Engineer: The target is a Bradyrhizobium histidine kinase, possibly a single domain of it: MNMRYFLNDVVEKVFQSLAPSGPIAFQVVCEDVYLANNHALAIGMITNELVTNSLKYGFPCDRPGHIVVAFSSESGIDLSVSDNGVGLREGADPGGLGSRIVLLLMQQLEGEIAYQRLDPGLRVHVRAHPR

The starting nanobody, numbered sequentially along its chain, is: QVQLQESGGGLVQAGGSLRLSCKASGITLSLTIMTWYRQAPGKERELVALIASNGNIYTVDSVKGRFTISRDNVQNTVYLEMNNLKPEDTAVYYCNAWNVRNAESYWGQGTQVTVSS

Computed backbone of the complex, before any changes:
Amino acid sequence: MNMRYFLNDVVEKVFQSLAPSGPIAFQVVCEDVYLANNHALAIGMITNELVTNSLKYGFPCDRPGHIVVAFSSESGIDLSVSDNGVGLREGADPGGLGSRIVLLLMQQLEGEIAYQRLDPGLRVHVRAHPR
Amino acid sequence: QVQLQESGGGLVQAGGSLRLSCKASGITLSLTIMTWYRQAPGKERELVALIASNGNIYTVDSVKGRFTISRDNVQNTVYLEMNNLKPEDTAVYYCNAWNVRNAESYWGQGTQVTVSS
Repeated sequence: MNMRYFLNDVVEKVFQSLAPSGPIAFQVVCEDVYLANNHALAIGMITNELVTNSLKYGFPCDRPGHIVVAFSSESGIDLSVSDNGVGLREGADPGGLGSRIVLLLMQQLEGEIAYQRLDPGLRVHVRAHPR
Repeated sequence: QVQLQESGGGLVQAGGSLRLSCKASGITLSLTIMTWYRQAPGKERELVALIASNGNIYTVDSVKGRFTISRDNVQNTVYLEMNNLKPEDTAVYYCNAWNVRNAESYWGQGTQVTVSS
């Protein structure tokens, strides 16, 4: 599956579905790379959940902003979803926001997920070396 | 070292115009998302307009049709053309550069815009 076209389609559909009231832009940074369908679908579902979280929580009160989805497969799977929204609240547990679907998909990919506070915003980073 | 320097602010009458500039050094604008923010006294910093690395432009509704963001890659400068200014546009305006590969963020020092009635 061509990841550039697939991830663009995933993000476009999330934006259409949530129809954010503020002006929020997105960009997908991905070269023409191919993954096996089961890995591509897992990455697509993770991307869907992470972009949904950015739109639902990163831009309260019609805050405008931007979301960047970056994907690379040079050294295994490397997916990040970054926003310039409000970030995580002080004292919030970044791992406690994960959906059950994301956790199961991370087990399937034998991957790890990390959260990084930005100024402004948040980055969620997924890395994996699937077989 | 990345540096952003805003200029072009000042005092202007309502209905007037200003052109803000953000000159960047140590960064390539075609690899960044450039954003103008503003912060009025006692308020949170709010996004005004952005230009993505691919040239796509977004402008918030409150200034749409009045403010225009643009980019000059040769001069490594981003502009905000502000027309038909209103007292509620009074704020410190900040330029932000956001790298699309690593989400590193850089801020300028800000330039004051004051719109008198």

Analyst: All structures and binding effects here are computed predictions, with no experimental measurements behind them.

Engineer: What does Y58->F do in the binder's CDR2?

Analyst: The mutant is about level by the score, so the starting design remains the reference. Both rings rest against the target's P23 and A25, which suggests the tyrosine hydroxyl adds little.

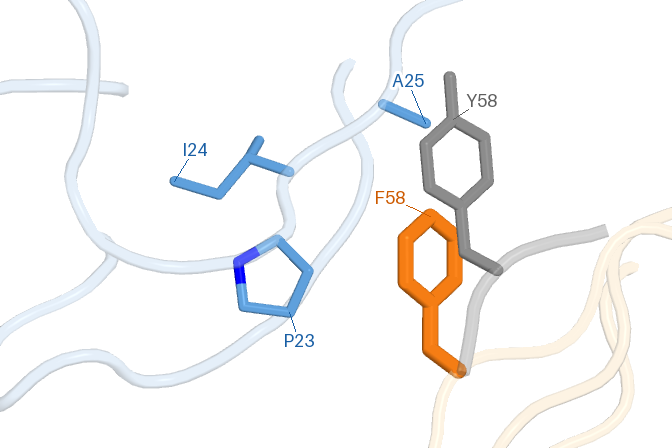
Y58->F beside target P23, I24 and A25, with the old side chain gray, the new one orange and target residues blue. Only one of the repeated predictions is pictured each time, with dashes for its possible hydrogen bonds; the description keeps to bonds found in a majority of the models.

Engineer: And N102->A in CDR3?

Analyst: It is inferior by the score. N102 hydrogen-bonds through its backbone to the target's R123, while the mutant has no dependable pose. Alanine keeps those backbone atoms, so asparagine may help by shaping the loop.

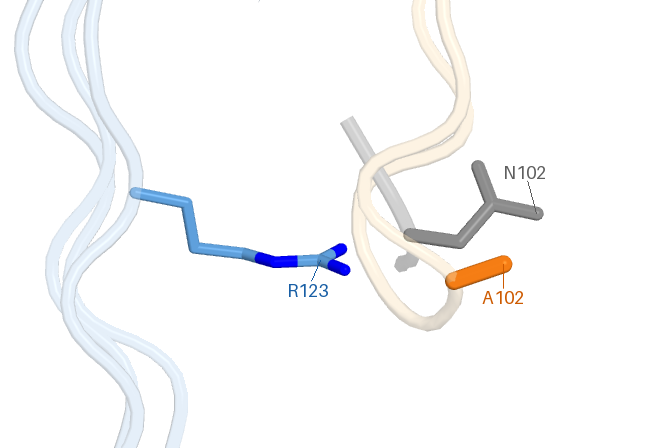
N102->A beside target R123.

Engineer: How does I33->Y in CDR1 fare?

Analyst: By the score, it is inferior to the reference. Isoleucine lies against H66 on a target strand, and with tyrosine the binder's placement becomes uncertain. The longer, rigid side chain may not fit there.

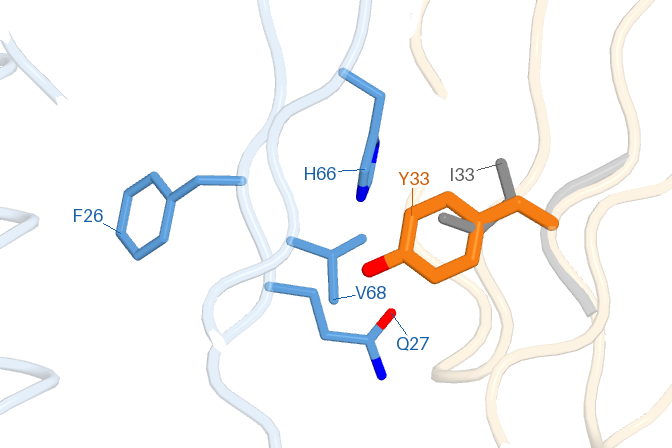
I33->Y laid onto the earlier design's pose, with target F26, Q27, H66 and V68.

Engineer: What about W98->I in CDR3?

Analyst: That mutant is inferior. Tryptophan covers the target's V68, S82 and D83, whereas isoleucine yields no reliable arrangement. A small branched side chain probably cannot replace a flat ring across this patch.

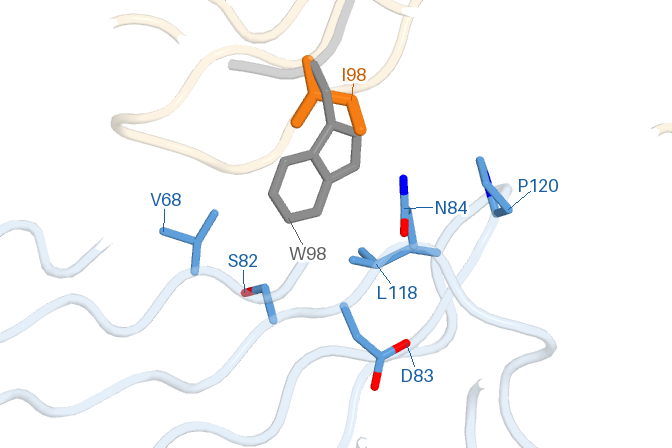
W98->I overlaid on the earlier design's pose, near target V68, S82 and D83.

Engineer: Staying in CDR3, what comes of V100->H?

Analyst: The score marks it as inferior. Valine only grazes the target's Q27, V29 and V68, and the mutant's pose is unresolved. Histidine may be too large or too polar beside those two target valines.

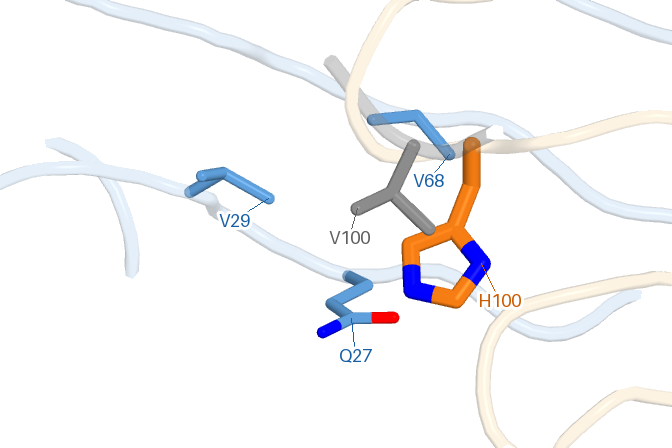
V100->H with target Q27, V29 and V68.

Engineer: And A103->D in the same loop?

Analyst: Also inferior. Alanine lightly brushes the target's S82, L118 and R123. Aspartate could in principle pair with that arginine, but no trustworthy pose emerges. Placing a charge next to the leucine may be costly.

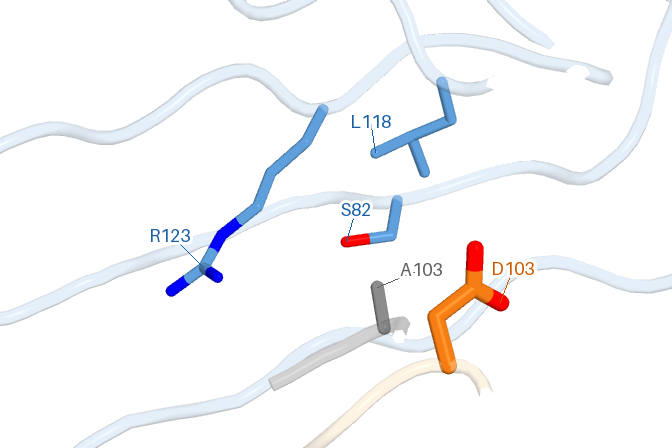
A103->D with target S82, L118 and R123.

Engineer: How does N102->R compare?

Analyst: It is inferior by the score. The backbone hydrogen bond to the target's R123 can no longer be assigned, as the pose is uncertain. The two arginines might repel, but alanine loses too, so a role for asparagine in loop shape better fits both results.

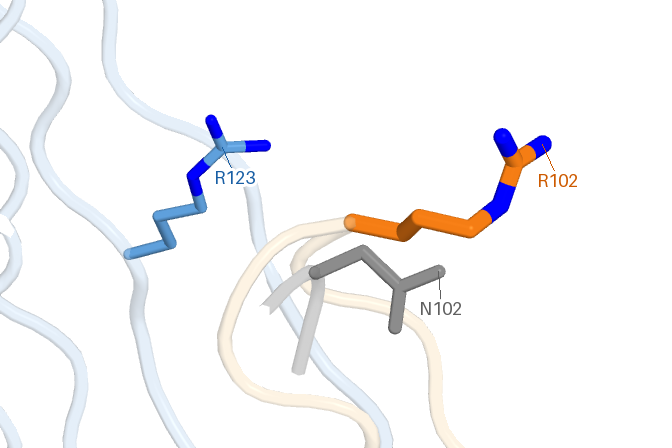
N102->R beside target R123.

Engineer: What happens with S53->F in CDR2?

Analyst: The result is an inferior mutant. Serine hydrogen-bonds to Q27 on a target strand. Phenylalanine's side chain cannot make that bond, which may be why the binder finds no settled position.

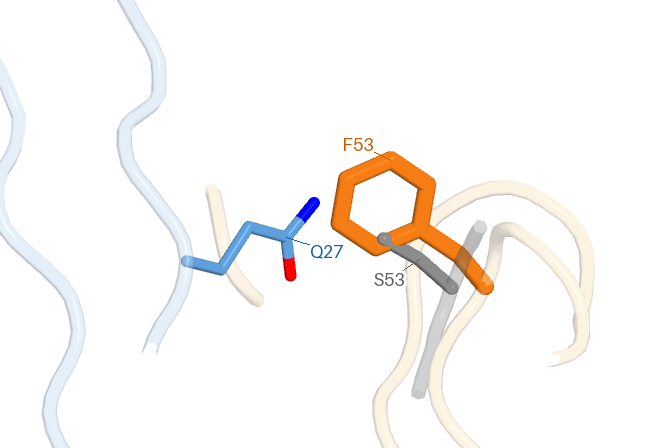
S53->F laid onto the earlier design's pose, beside target Q27.

Engineer: What about W98->F in CDR3?

Analyst: This one is superior by the score and becomes the reference. Phenylalanine keeps the target's V68 and S82, gives up D83, and adds H66 and L118. The binder's A103 also settles against target R123. Since isoleucine is inferior here, the site seems to favor an aromatic side chain, with the smaller ring fitting better.

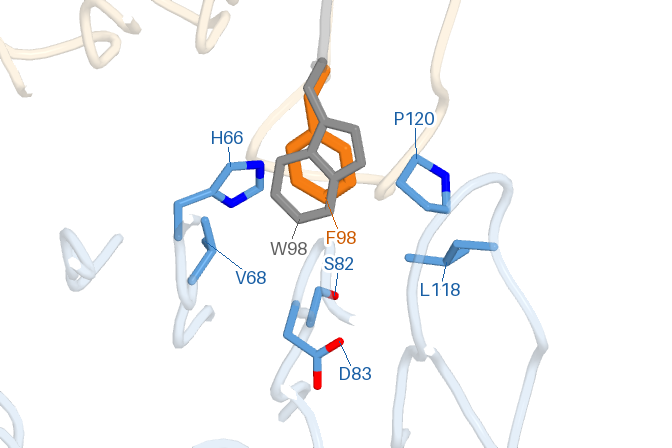
W98->F among target H66, V68, S82, D83, L118 and P120.

Engineer: With F98 carried forward, what does R101->L do in CDR3?

Analyst: It is far inferior to the new reference. Arginine lies along the target's V29 and forms a salt bridge with E31, while the mutant cannot be placed reliably. Leucine offers a nonpolar surface but no charge, so losing the ion pair is a plausible cause.

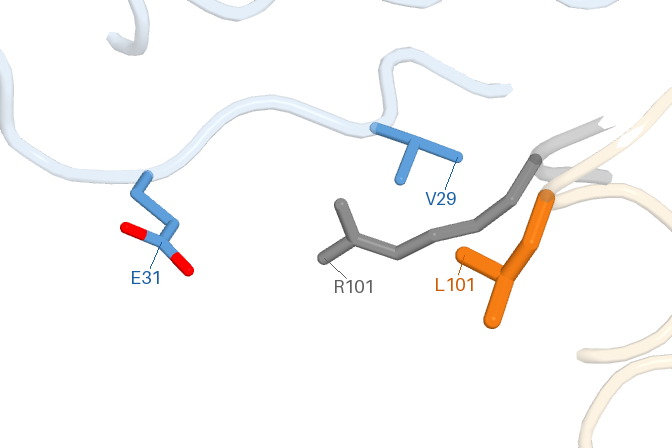
R101->L with target V29 and E31.

Engineer: And Y58->N in CDR2?

Analyst: Far inferior by the score. Tyrosine sits against the target's A25, and asparagine leaves the pose in doubt. Given that phenylalanine is tolerated in the starting design, the ring appears to be what matters.

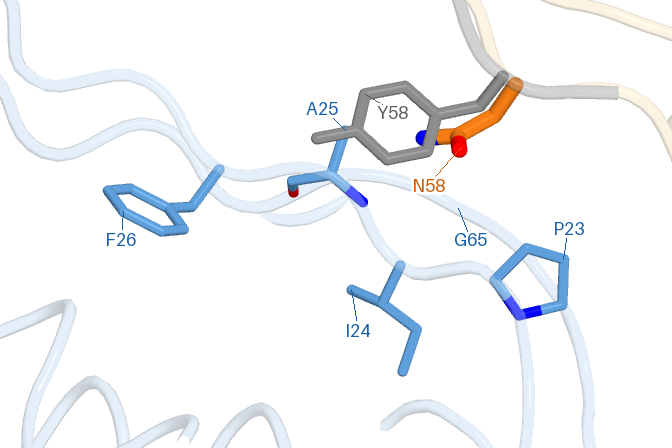
Y58->N near target P23, I24, A25, F26 and G65.

Engineer: How does S105->R in CDR3 turn out?

Analyst: It is inferior by a wide margin. In this reference, serine makes only glancing contact with D119 in a target loop. Despite that nearby negative charge, arginine gives no convincing pose, perhaps for lack of room.

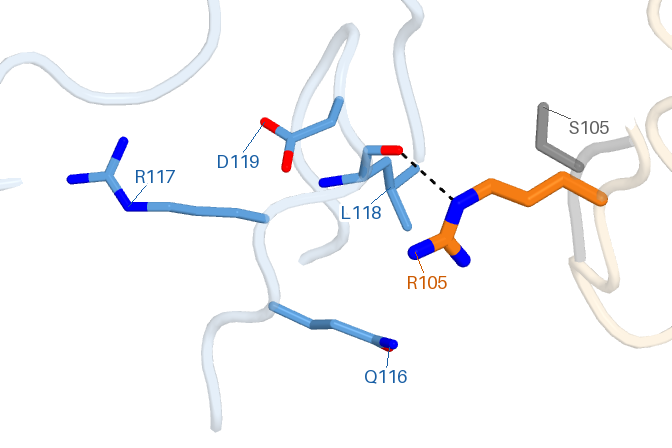
S105->R beside target Q116, R117, L118 and D119.

Engineer: What does S53->N do in CDR2?

Analyst: The score puts it as far inferior. Serine's hydrogen bond to the target's Q27 gives way to an uncertain pose. Asparagine can also form hydrogen bonds, so polarity alone seems insufficient, and reach or geometry may matter.

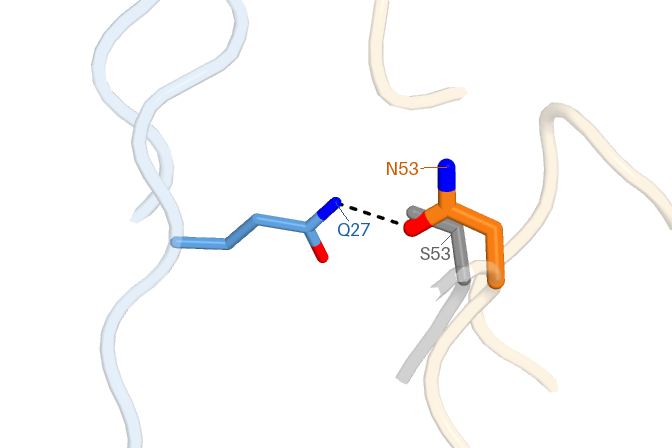
S53->N beside target Q27.

Engineer: And S53->G?

Analyst: Again far inferior, with no dependable placement. Glycine removes the hydroxyl that can bond to the target's Q27 and makes the backbone more flexible. Bulk cannot explain this loss, so all three replacements point toward a need for serine's short hydrogen-bonding side chain.

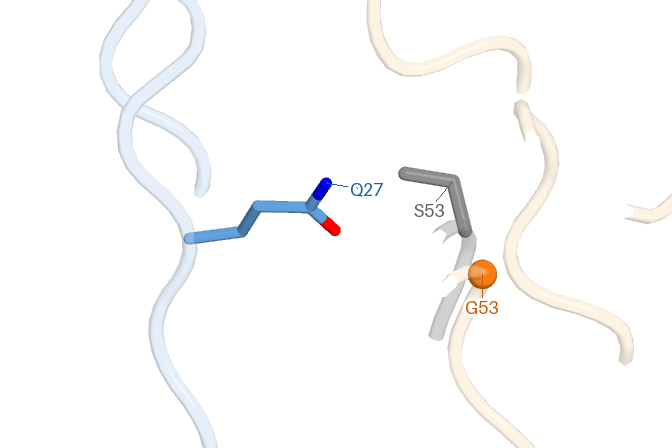
S53->G beside target Q27.

Engineer: What comes of L29->F in CDR1?

Analyst: The mutant is superior by the score and takes over as the reference. Neither leucine nor phenylalanine holds a consistent contact with the target, and the binder's R101 stops leaning on target V29. The contacts do not explain the gain.

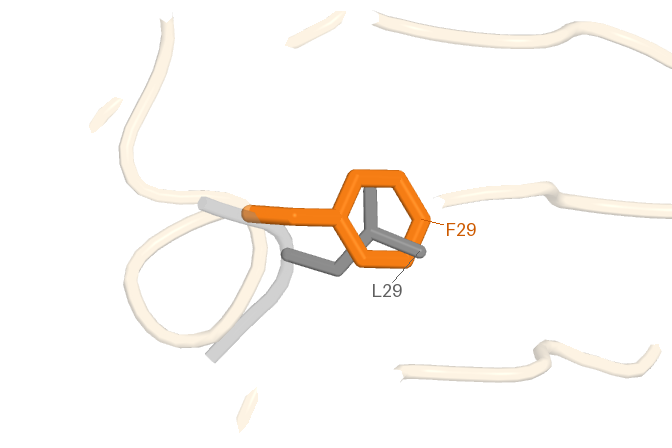
L29->F in the binder, with no target residue close enough to draw.

Engineer: With F29 and F98 in place, what about A52->L in CDR2?

Analyst: By the score it is far superior, and it becomes the reference. Alanine scarcely reaches the target's Q27, whereas leucine presses against both A25 and Q27, probably filling spare space over that strand. The binder's S53 gains a backbone hydrogen bond to Q27 and its W107 meets target P120, although its Y58 loses contact with target P64.

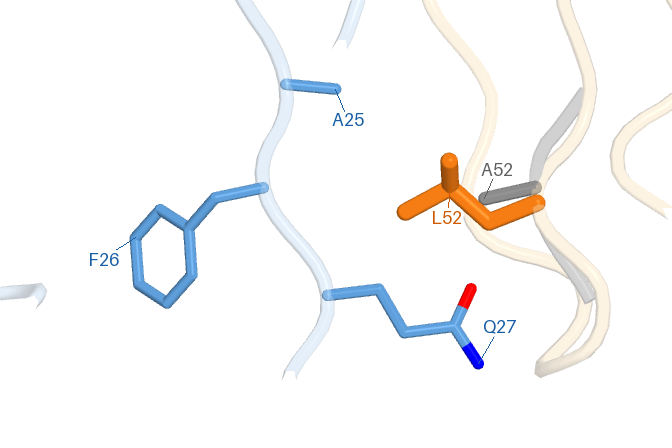
A52->L with target A25, F26 and Q27.

Engineer: Which design is best overall?

Analyst: The one carrying L29->F/A52->L/W98->F, which is far superior to the start by the score and has a confidently predicted interface: QVQLQESGGGLVQAGGSLRLSCKASGITFSLTIMTWYRQAPGKERELVALILSNGNIYTVDSVKGRFTISRDNVQNTVYLEMNNLKPEDTAVYYCNAFNVRNAESYWGQGTQVTVSS

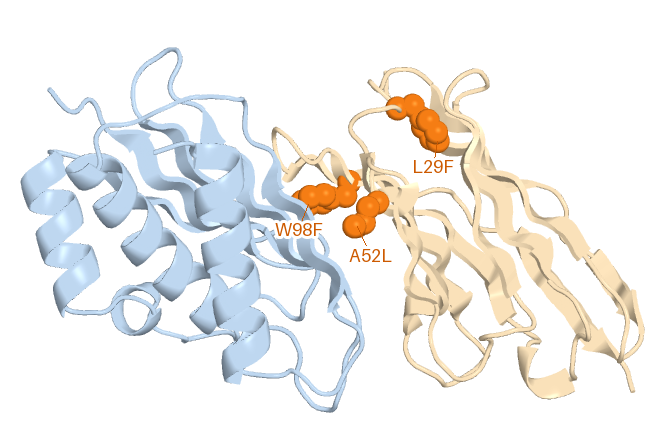
The whole final complex, with the target pale blue, the binder pale orange and side chains that differ from the start as orange spheres.

Engineer: So what does this target want from a binder?

Analyst: The predictions favor closely fitted, mostly nonpolar side chains across its strands. The binder's I33, L50 and F98 gather around target H66, with F98 also covering V68 and S82, and the binder's V100 lies on target V29 and V68. At position 98, phenylalanine does best of the residues tried. In CDR2, the favored set is leucine at 52 over target A25 and Q27, serine at 53 bonding to Q27, and an aromatic ring at 58 against A25.

The framework and CDR3 hold the target's loops. Binder L47 and V60 rest on target P64, binder Y37 hydrogen-bonds to target N84, and binder S105 and W107 bond to the backbone of target D119. The binder's small A103 fits against target L118 and the strand residue R123. Phenylalanine at binder position 29 is favored too, for no reason the contacts reveal.

The predictions argue against tyrosine at binder position 33, histidine at 100, aspartate at 103 and arginine at 105, all of which add bulk or charge. They also disfavor removing the rings at 58 and 98, or replacing S53. The binder's R101 and N102 are best kept as well: neither is among the final design's main contacts, yet every replacement tried there is inferior by the score.